# Mutations in a nanobody designed against a Clostridium autolysin

The target was an autolysin from Clostridium: MMKMKKIALGLVTLSMVSILAPATQVYAYYETKKIVIHPVNLLGEQIHGNIEIDAKVVKSSNSDDGYYSFDDPEIQGYRGTKNRIEKISDFKQSNVIVLTEKYECINGTSDVDKKWAYENGNWYYRNINGVYSHGWDKINNTWYFFDAWTSAMKTGWIPWDNKWYYMQADGSMATNAYIGGYYVGSDGAMIS

The starting nanobody, numbered sequentially along its chain, was: QVQLVESGGGLVQAEGSLRLSCLVSGDSSAVMSIGWYRQAPGKQREFVARIDADGSITYADSVRGRFTISKDNSKKTLYLQMGSLQPEDTAVYYCRLDLMGAYWGQGTQVTVSS

Modelled complex:
């Protein structure tokens, strides 16, 4: 008994595997297509040259809907995604199909590897996998404060635990100083 | 001014799951902690879970292993994924944010039927 298979189709080709007497027949329509992988880390920085791979295109014969199916190519020191599905309608048709694929750096999960970064007009302290400092962080023996949501380094007066602290223009916490007529002590807290 | 809006409550059968959301609006850059509390009929409001400013997470013993707190910073939204729900989890669930003082949402009802 033939299996009626209306997959959707997205496919190609005519790699139809059987020629049948006129019984009910189910087809999967798909093709293989070369695509180019633009591999980036979780911050969007390229980690390796672009890589051409074969991807399966699964496509309905009755619509423009479909998807690419592939594994991210292996890159030493990084973890990509297996069984990736990318919807075709998310790309403009062009002569070159390029997909940007995010890889996690296998060893980049700790605070030890954080560095200062200037992004979109703000300073951040974060590692290669995009783990950002937030709240208070002591960096090279100096206190800084990062926005609870955006992780942007804050400057100016910060309220914390019913006290006020002043973050200087370079982000460092002021101590033992007058700021606009207010005094902050050795722990940075404003003394009224 | 900070505003907290909870959603995602409803009726669910025992052993079921729900995800609660809390949308945070207003100036909240210096949040000391954000979390969930609940109040069952006739009982005092009790702690459920929180995320502190350093990212550390604390759960009440009664929900540890069954509930997961998380937040999506880009959406300024706090979540509570509740699994293995039991009738004693029935309560109004409140989002709480600690800044210079406490801020509370209006709550969302969770009802777990047997």

Nothing here rests on measured binding; every structure and every effect was predicted.

## p.Ser28Leu and p.Ala30Pro

It seemed from the prediction that the p.Ser28Leu and p.Ala30Pro variant bound less strongly than the starting design. In the binder's CDR1, Ser28 had hydrogen-bonded to target Trp149, and Ala30 had rested on target Phe145 and Pro159. The variant could not be placed reliably, so its contacts were unknown. Leucine lacks a hydroxyl and proline restricts the backbone, either of which might have disturbed the loop. The starting design remained the running best.

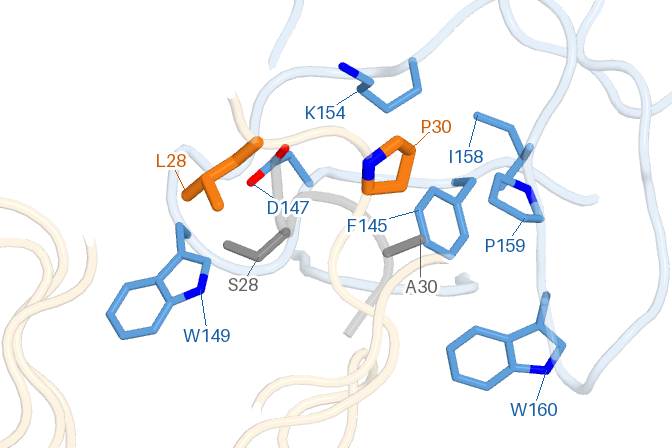
The site of p.Ala30Pro and p.Ser28Leu near target Phe145, Trp149 and Pro159, with old side chains gray, new ones orange and target residues blue. The close-ups each come from a single predicted structure, whose polar contacts are dashed; the text counts only contacts that most of the models share.

## p.Ile34Thr and p.Asp54Glu

On this prediction, p.Ile34Thr with p.Asp54Glu would make binding weaker. Binder Ile34, in CDR1, had lain against target Trp149, whereas Asp54, in CDR2, had no consistent partner. No dependable binding mode emerged. A smaller, polar threonine may have suited the indole ring less well, although the glutamate could also have contributed. Neither mutation was kept.

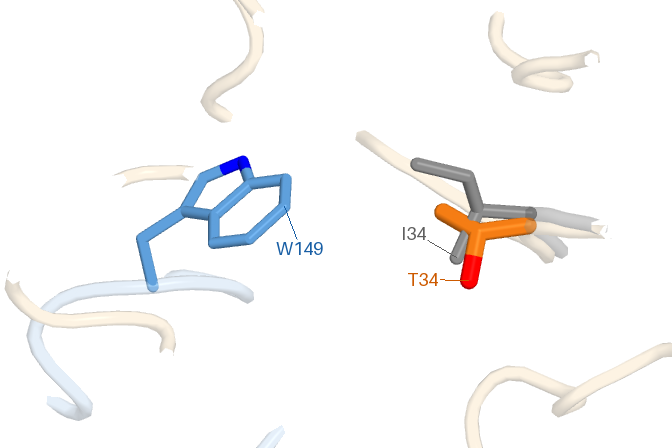
The p.Ile34Thr mutation beside target Trp149, with the variant overlaid on the earlier design's pose.

## p.Ala30Phe, p.Met32Glu and p.Asp54Asn

The p.Ala30Phe, p.Met32Glu and p.Asp54Asn variant was judged likely, in the model, to bind more avidly than the running best. Binder Phe30 kept alanine's contacts with target Phe145 and Pro159 and also reached Lys154 and Ile158. Its ring plausibly buried more of this largely nonpolar patch, formed mostly by strand residues, than a methyl group could.

Binder Met32 had touched target Trp160 and Asp161. Glu32 stayed against Trp160 and hydrogen-bonded to the Asp161 backbone, at the possible cost of bringing like charges together. Binder Asn54 only grazed target His134. Elsewhere, binder Ser29 gained a hydrogen bond to target Asp147, and binder Met100 met target Trp160. The gain could not be assigned to one mutation, and all three entered the running best.

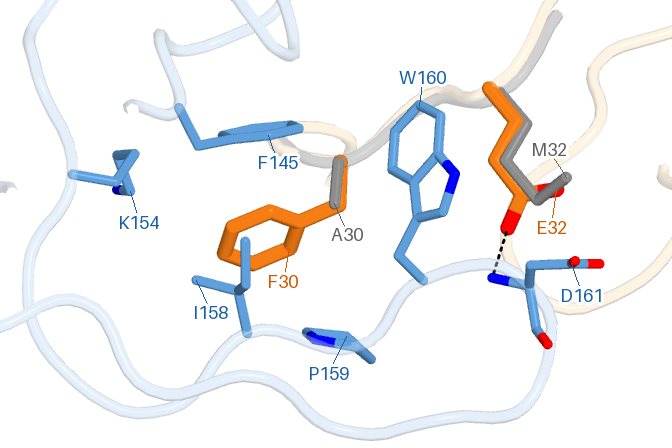
The p.Ala30Phe and p.Met32Glu mutations among target Phe145, Lys154, Ile158, Pro159, Trp160 and Asp161.

## p.Ser29Thr and p.Asn54His

Our model suggested that p.Ser29Thr with p.Asn54His greatly hindered recognition of the target. Binder Ser29 had gripped a target loop by hydrogen-bonding to Asp147 and pairing backbone to backbone with Ala148, while binder Asn54 had only brushed target His134. The variant's placement was uncertain. Threonine preserves the hydroxyl, so any harm at position 29 may have come from its branching methyl group, though the histidine could not be excluded. Both were discarded.

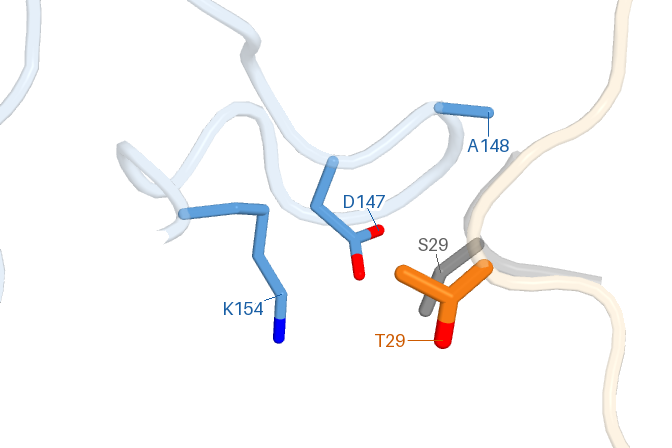
The p.Ser29Thr mutation with target Asp147, Ala148 and Lys154.

## p.Ser28Asp and p.Ser29Trp

Consider p.Ser28Asp with p.Ser29Trp, which was predicted to worsen binding sharply. These binder serines had hydrogen-bonded to the target loop from Asp147 to Trp149, and without them the model found no convincing arrangement. Tryptophan was perhaps too bulky where the backbones met, and aspartate added negative charge near an already acidic loop. The running best stood.

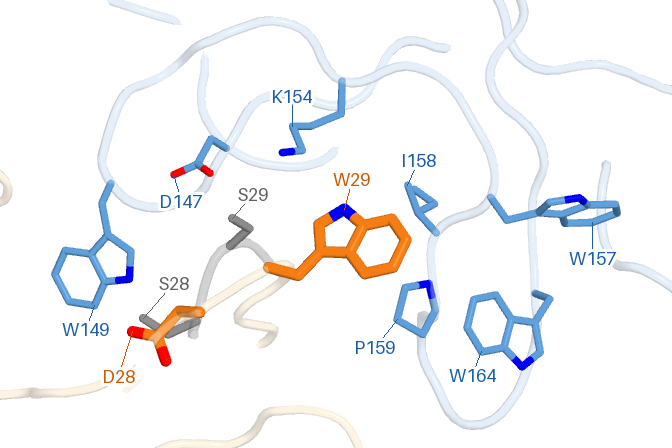
The p.Ser29Trp and p.Ser28Asp mutations overlaid on the earlier design's pose, with target residues including Asp147, Trp149 and Lys154.

## p.Val31Tyr and p.Ile34Val

By the model's reckoning, the p.Val31Tyr and p.Ile34Val variant was a weaker binder than the running best. In CDR1, binder Val31 had contacted target Ala148, and Tyr31 extended to Trp149 as well. Shortening binder Ile34 to valine removed its already faint contact with Trp149. The backbone hydrogen bond between binder Ser28 and Trp149 disappeared, while framework Asn73 gained one to the Trp149 backbone. These mixed exchanges did not clearly explain the decline, and the pair was dropped.

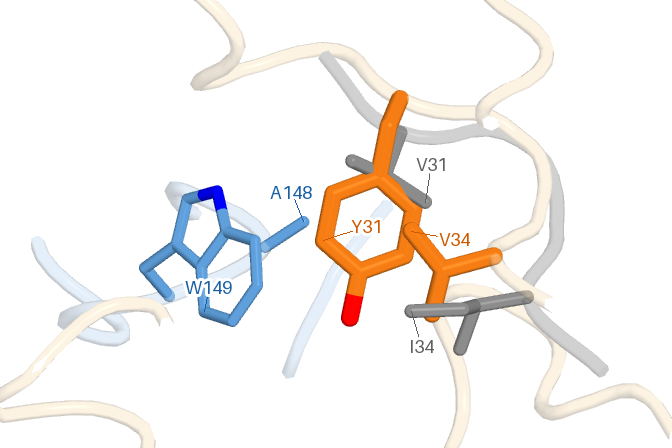
The p.Val31Tyr and p.Ile34Val mutations around target Ala148 and Trp149.

## p.Ser29Gly, p.Asn54Ala and p.Met100Lys

It appeared from the model that the p.Ser29Gly, p.Asn54Ala and p.Met100Lys variant bound far less strongly than the running best. Glycine removed the binder hydroxyl facing target Asp147, and alanine replaced the asparagine skimming target His134. In CDR3, lysine introduced a charge where Met100 had covered target Pro159, Trp160 and Asn162. The resulting complex was too uncertain to interpret, although a loosened hold at position 29 was one possible cause. None was retained.

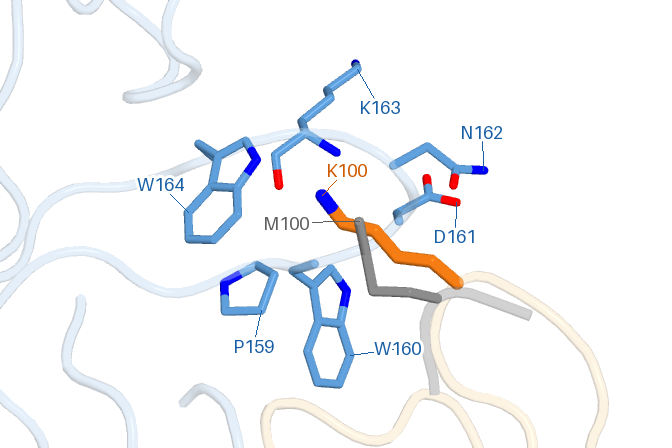
The p.Met100Lys mutation overlaid on the earlier design's pose, beside the target stretch from Pro159 to Trp164.

## p.Ser28Ile and p.Glu32Leu

On this prediction, p.Ser28Ile with p.Glu32Leu would make binding much weaker. The mutations removed polar binder side chains from residues that had hydrogen-bonded to target Trp149 and the Asp161 backbone, respectively. No trustworthy orientation was found. Leucine would relieve any repulsion from Asp161 but could not replace glutamate's hydrogen bond, and isoleucine may have crowded Trp149. The running best was unchanged.

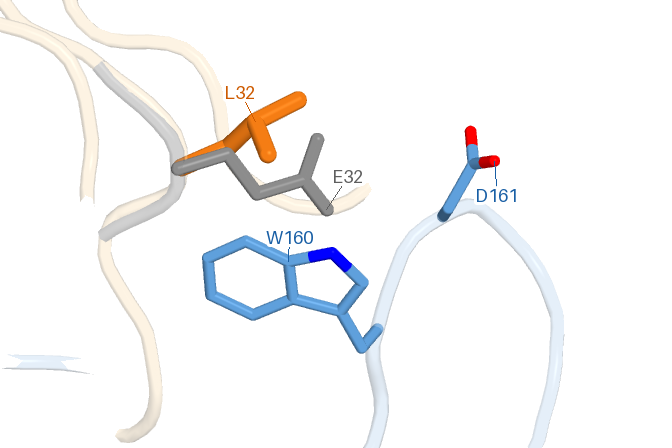
The p.Glu32Leu mutation overlaid on the earlier design's pose, next to target Trp160 and Asp161.

## p.Ser28Ile, p.Phe30Trp and p.Glu32Asp

The p.Ser28Ile, p.Phe30Trp and p.Glu32Asp variant was expected to bind far less avidly than the running best. Its contacts could not be established. Tryptophan might have overfilled binder Phe30's site by target Phe145, Ile158 and Pro159, while aspartate kept Glu32's charge with less reach toward the target Asp161 backbone. Isoleucine again replaced the serine beside target Trp149, making it a shared but unproven suspect. All three were set aside.

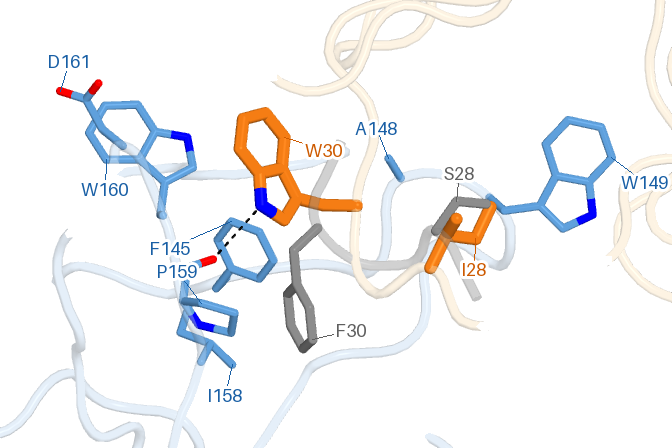
The p.Phe30Trp and p.Ser28Ile mutations with target residues including Phe145, Trp149, Ile158 and Pro159.

## p.Ser28Tyr, p.Ala53Thr and p.Asn54Met

Our model suggested that p.Ser28Tyr, p.Ala53Thr and p.Asn54Met together severely hindered recognition. Tyrosine put a large ring where binder Ser28 had bonded to target Trp149. In CDR2, threonine enlarged Ala53, which had sat against target Trp160, and methionine replaced Asn54 near target His134. Crowding at either tryptophan was conceivable, but no credible complex was available to show it. The variant went no further.

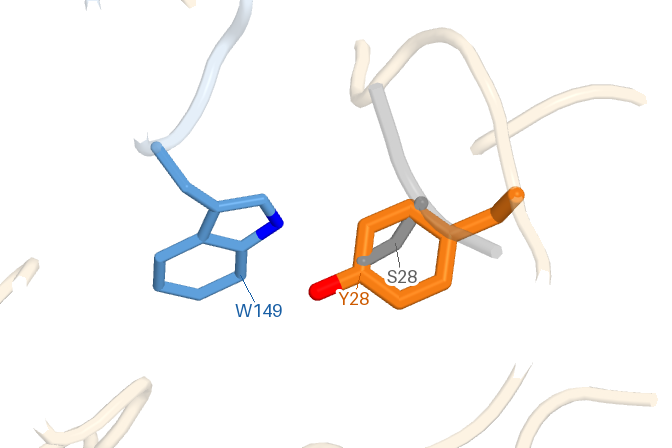
The p.Ser28Tyr mutation near target Trp149, overlaid on the earlier design's pose.

## p.Val31Met and p.Met100Gln

Consider p.Val31Met with p.Met100Gln, which was predicted to improve binding. Binder Met31 added target Trp149 to valine's contact with Ala148. Binder Gln100 stayed on target Pro159, left Trp160, and hydrogen-bonded to the Asn162 backbone, as its amide could and methionine could not.

Binder Ile34 and framework Lys71 settled against Trp149, and Asn73 bonded to its backbone, while the backbone hydrogen bond involving binder Ser28 was lost. The Tyr31 variant had shown similar shifts with the opposite outcome, so reaching Trp149 was evidently not sufficient. Flexible methionine may have fitted better, or the glutamine may have been responsible. Both joined the running best.

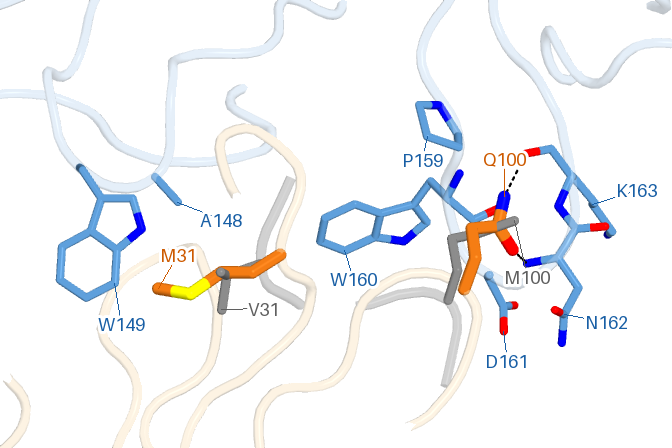
The p.Met100Gln and p.Val31Met mutations with target residues including Ala148, Trp149, Pro159 and Asn162.

## p.Phe30Ala and p.Gln100Met

By the model's reckoning, the p.Phe30Ala and p.Gln100Met variant, which restored two starting residues, was a weaker binder than the running best. Binder Ala30 held target Phe145 and Pro159 but lost Lys154 and Ile158. Binder Met100 lay against target Pro159, Asn162 and Trp164, without glutamine's hydrogen bond. Binder Ser29 still touched target Asp147 but no longer hydrogen-bonded to it. The result supported Phe30 and Gln100 as a pair without separating them, and both stayed.

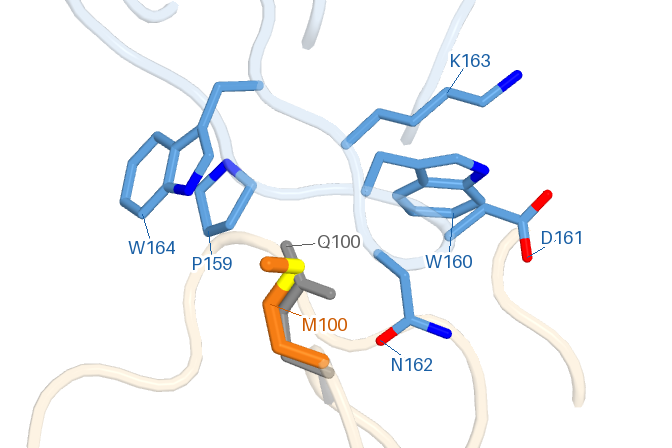
The p.Gln100Met mutation alongside the target stretch from Pro159 to Trp164.

## p.Ser28Ala and p.Asp98Lys

It seemed from the prediction that the p.Ser28Ala and p.Asp98Lys variant bound more strongly than the running best. Binder Ala28 gave up serine's remaining hydrogen bond to target Trp149 and only skimmed Ala148 and Trp149. That bond was thus dispensable here, hinting that size had mattered more in earlier substitutions at this position. In CDR3, Asp98 had lacked a regular partner, whereas Lys98 lightly touched target Asp161. Reversing the charge may have improved electrostatic complementarity, though such slight contacts left the cause open. Both mutations were carried forward.

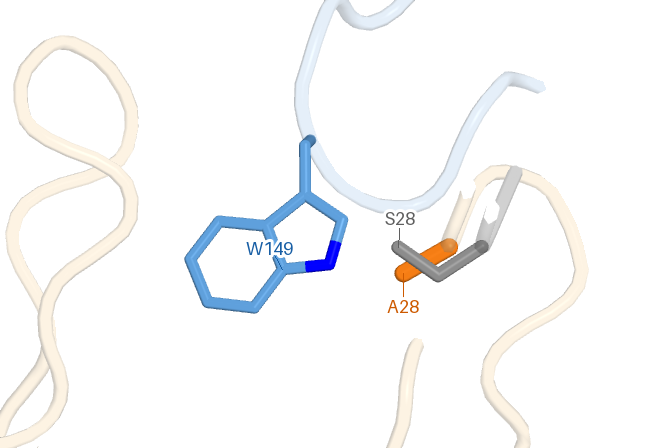
The p.Ser28Ala mutation beside target Trp149.

## p.Ala28Gly and p.Ser29Asp

On this prediction, p.Ala28Gly with p.Ser29Asp would make binding far weaker. Glycine removed the binder methyl group near target Ala148 and Trp149, and aspartate replaced Ser29's hydrogen bond to target Asp147 with a potential charge repulsion. Added flexibility might also have contributed, but the model could not position the variant with confidence. The running best held.

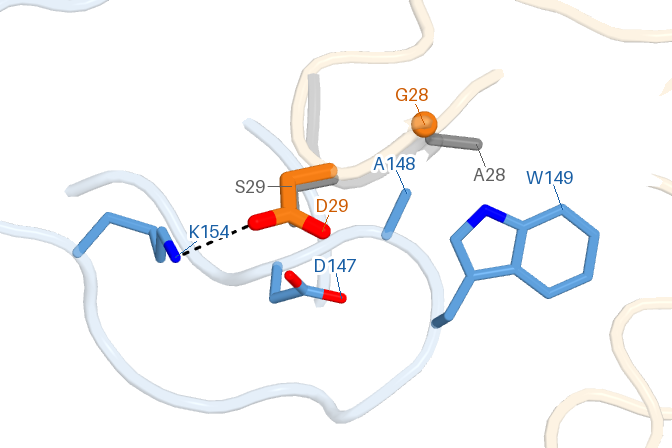
The p.Ser29Asp and p.Ala28Gly mutations with target Asp147, Ala148, Trp149 and Lys154.

## p.Ala28Gly, p.Ser29Pro and p.Ile34Leu

The p.Ala28Gly, p.Ser29Pro and p.Ile34Leu variant was expected to bind much less avidly than the running best. Proline has neither a hydroxyl nor a backbone NH, so it may have disrupted binder Ser29's bonds to target Asp147 and Ala148. Glycine and leucine also altered binder residues bordering target Trp149. With no well-defined complex, their effects could not be separated, and none was adopted.

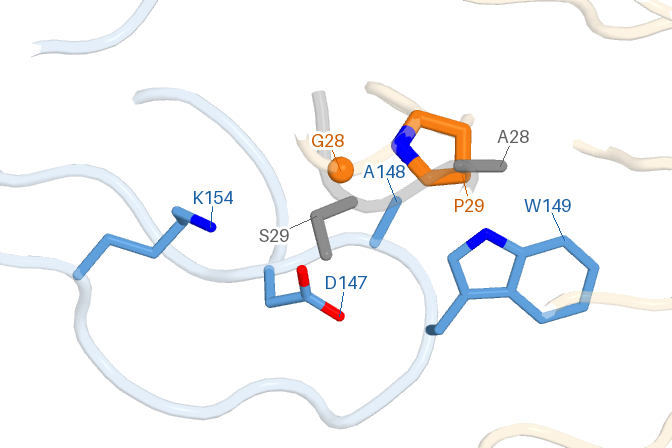
The p.Ser29Pro and p.Ala28Gly mutations with target Asp147, Ala148, Trp149 and Lys154.

## The final design and the target's preferences

The best design overall carried p.Ser28Ala, p.Ala30Phe, p.Val31Met, p.Met32Glu, p.Asp54Asn, p.Asp98Lys and p.Met100Gln. It was predicted to bind far better than the start, with moderate confidence in its interface.

Its sequence was: QVQLVESGGGLVQAEGSLRLSCLVSGDASFMESIGWYRQAPGKQREFVARIDANGSITYADSVRGRFTISKDNSKKTLYLQMGSLQPEDTAVYYCRLKLQGAYWGQGTQVTVSS

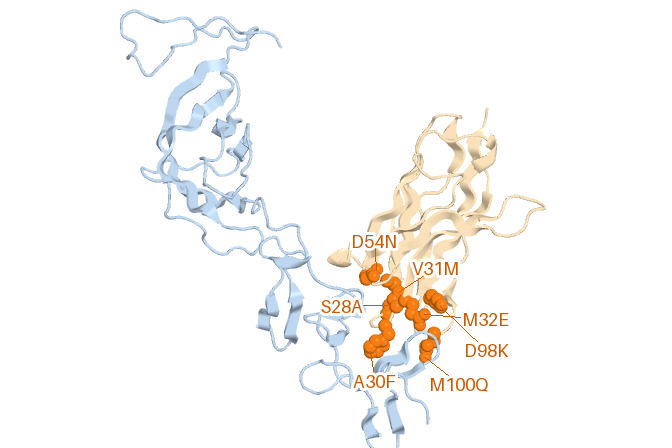
The whole final complex, with the target pale blue, the binder pale orange and side chains differing from the start as orange spheres.

The predictions favored an interface carried chiefly by CDR1, although no mutation was tested alone. Binder Ser29 held target Asp147 and Ala148, and every variant replacing it fared far worse. Position 30 suited phenylalanine, covering target Phe145, Lys154, Ile158 and Pro159. Target Trp149 was enclosed by binder Met31 and Ile34, with framework Val24, Lys71, Asn73 and Lys76, which argued for preserving that largely aliphatic cradle.

Target Trp160 was met by a small binder Ala53 and by Glu32, which was long enough to hydrogen-bond to the Asp161 backbone. The predictions also favored Gln100 against target Pro159 and, more tentatively, Lys98 near Asp161. At binder position 28 they preferred alanine or serine. They counseled against bulky residues or glycine there, against smaller side chains at position 34, and above all against replacing Ser29.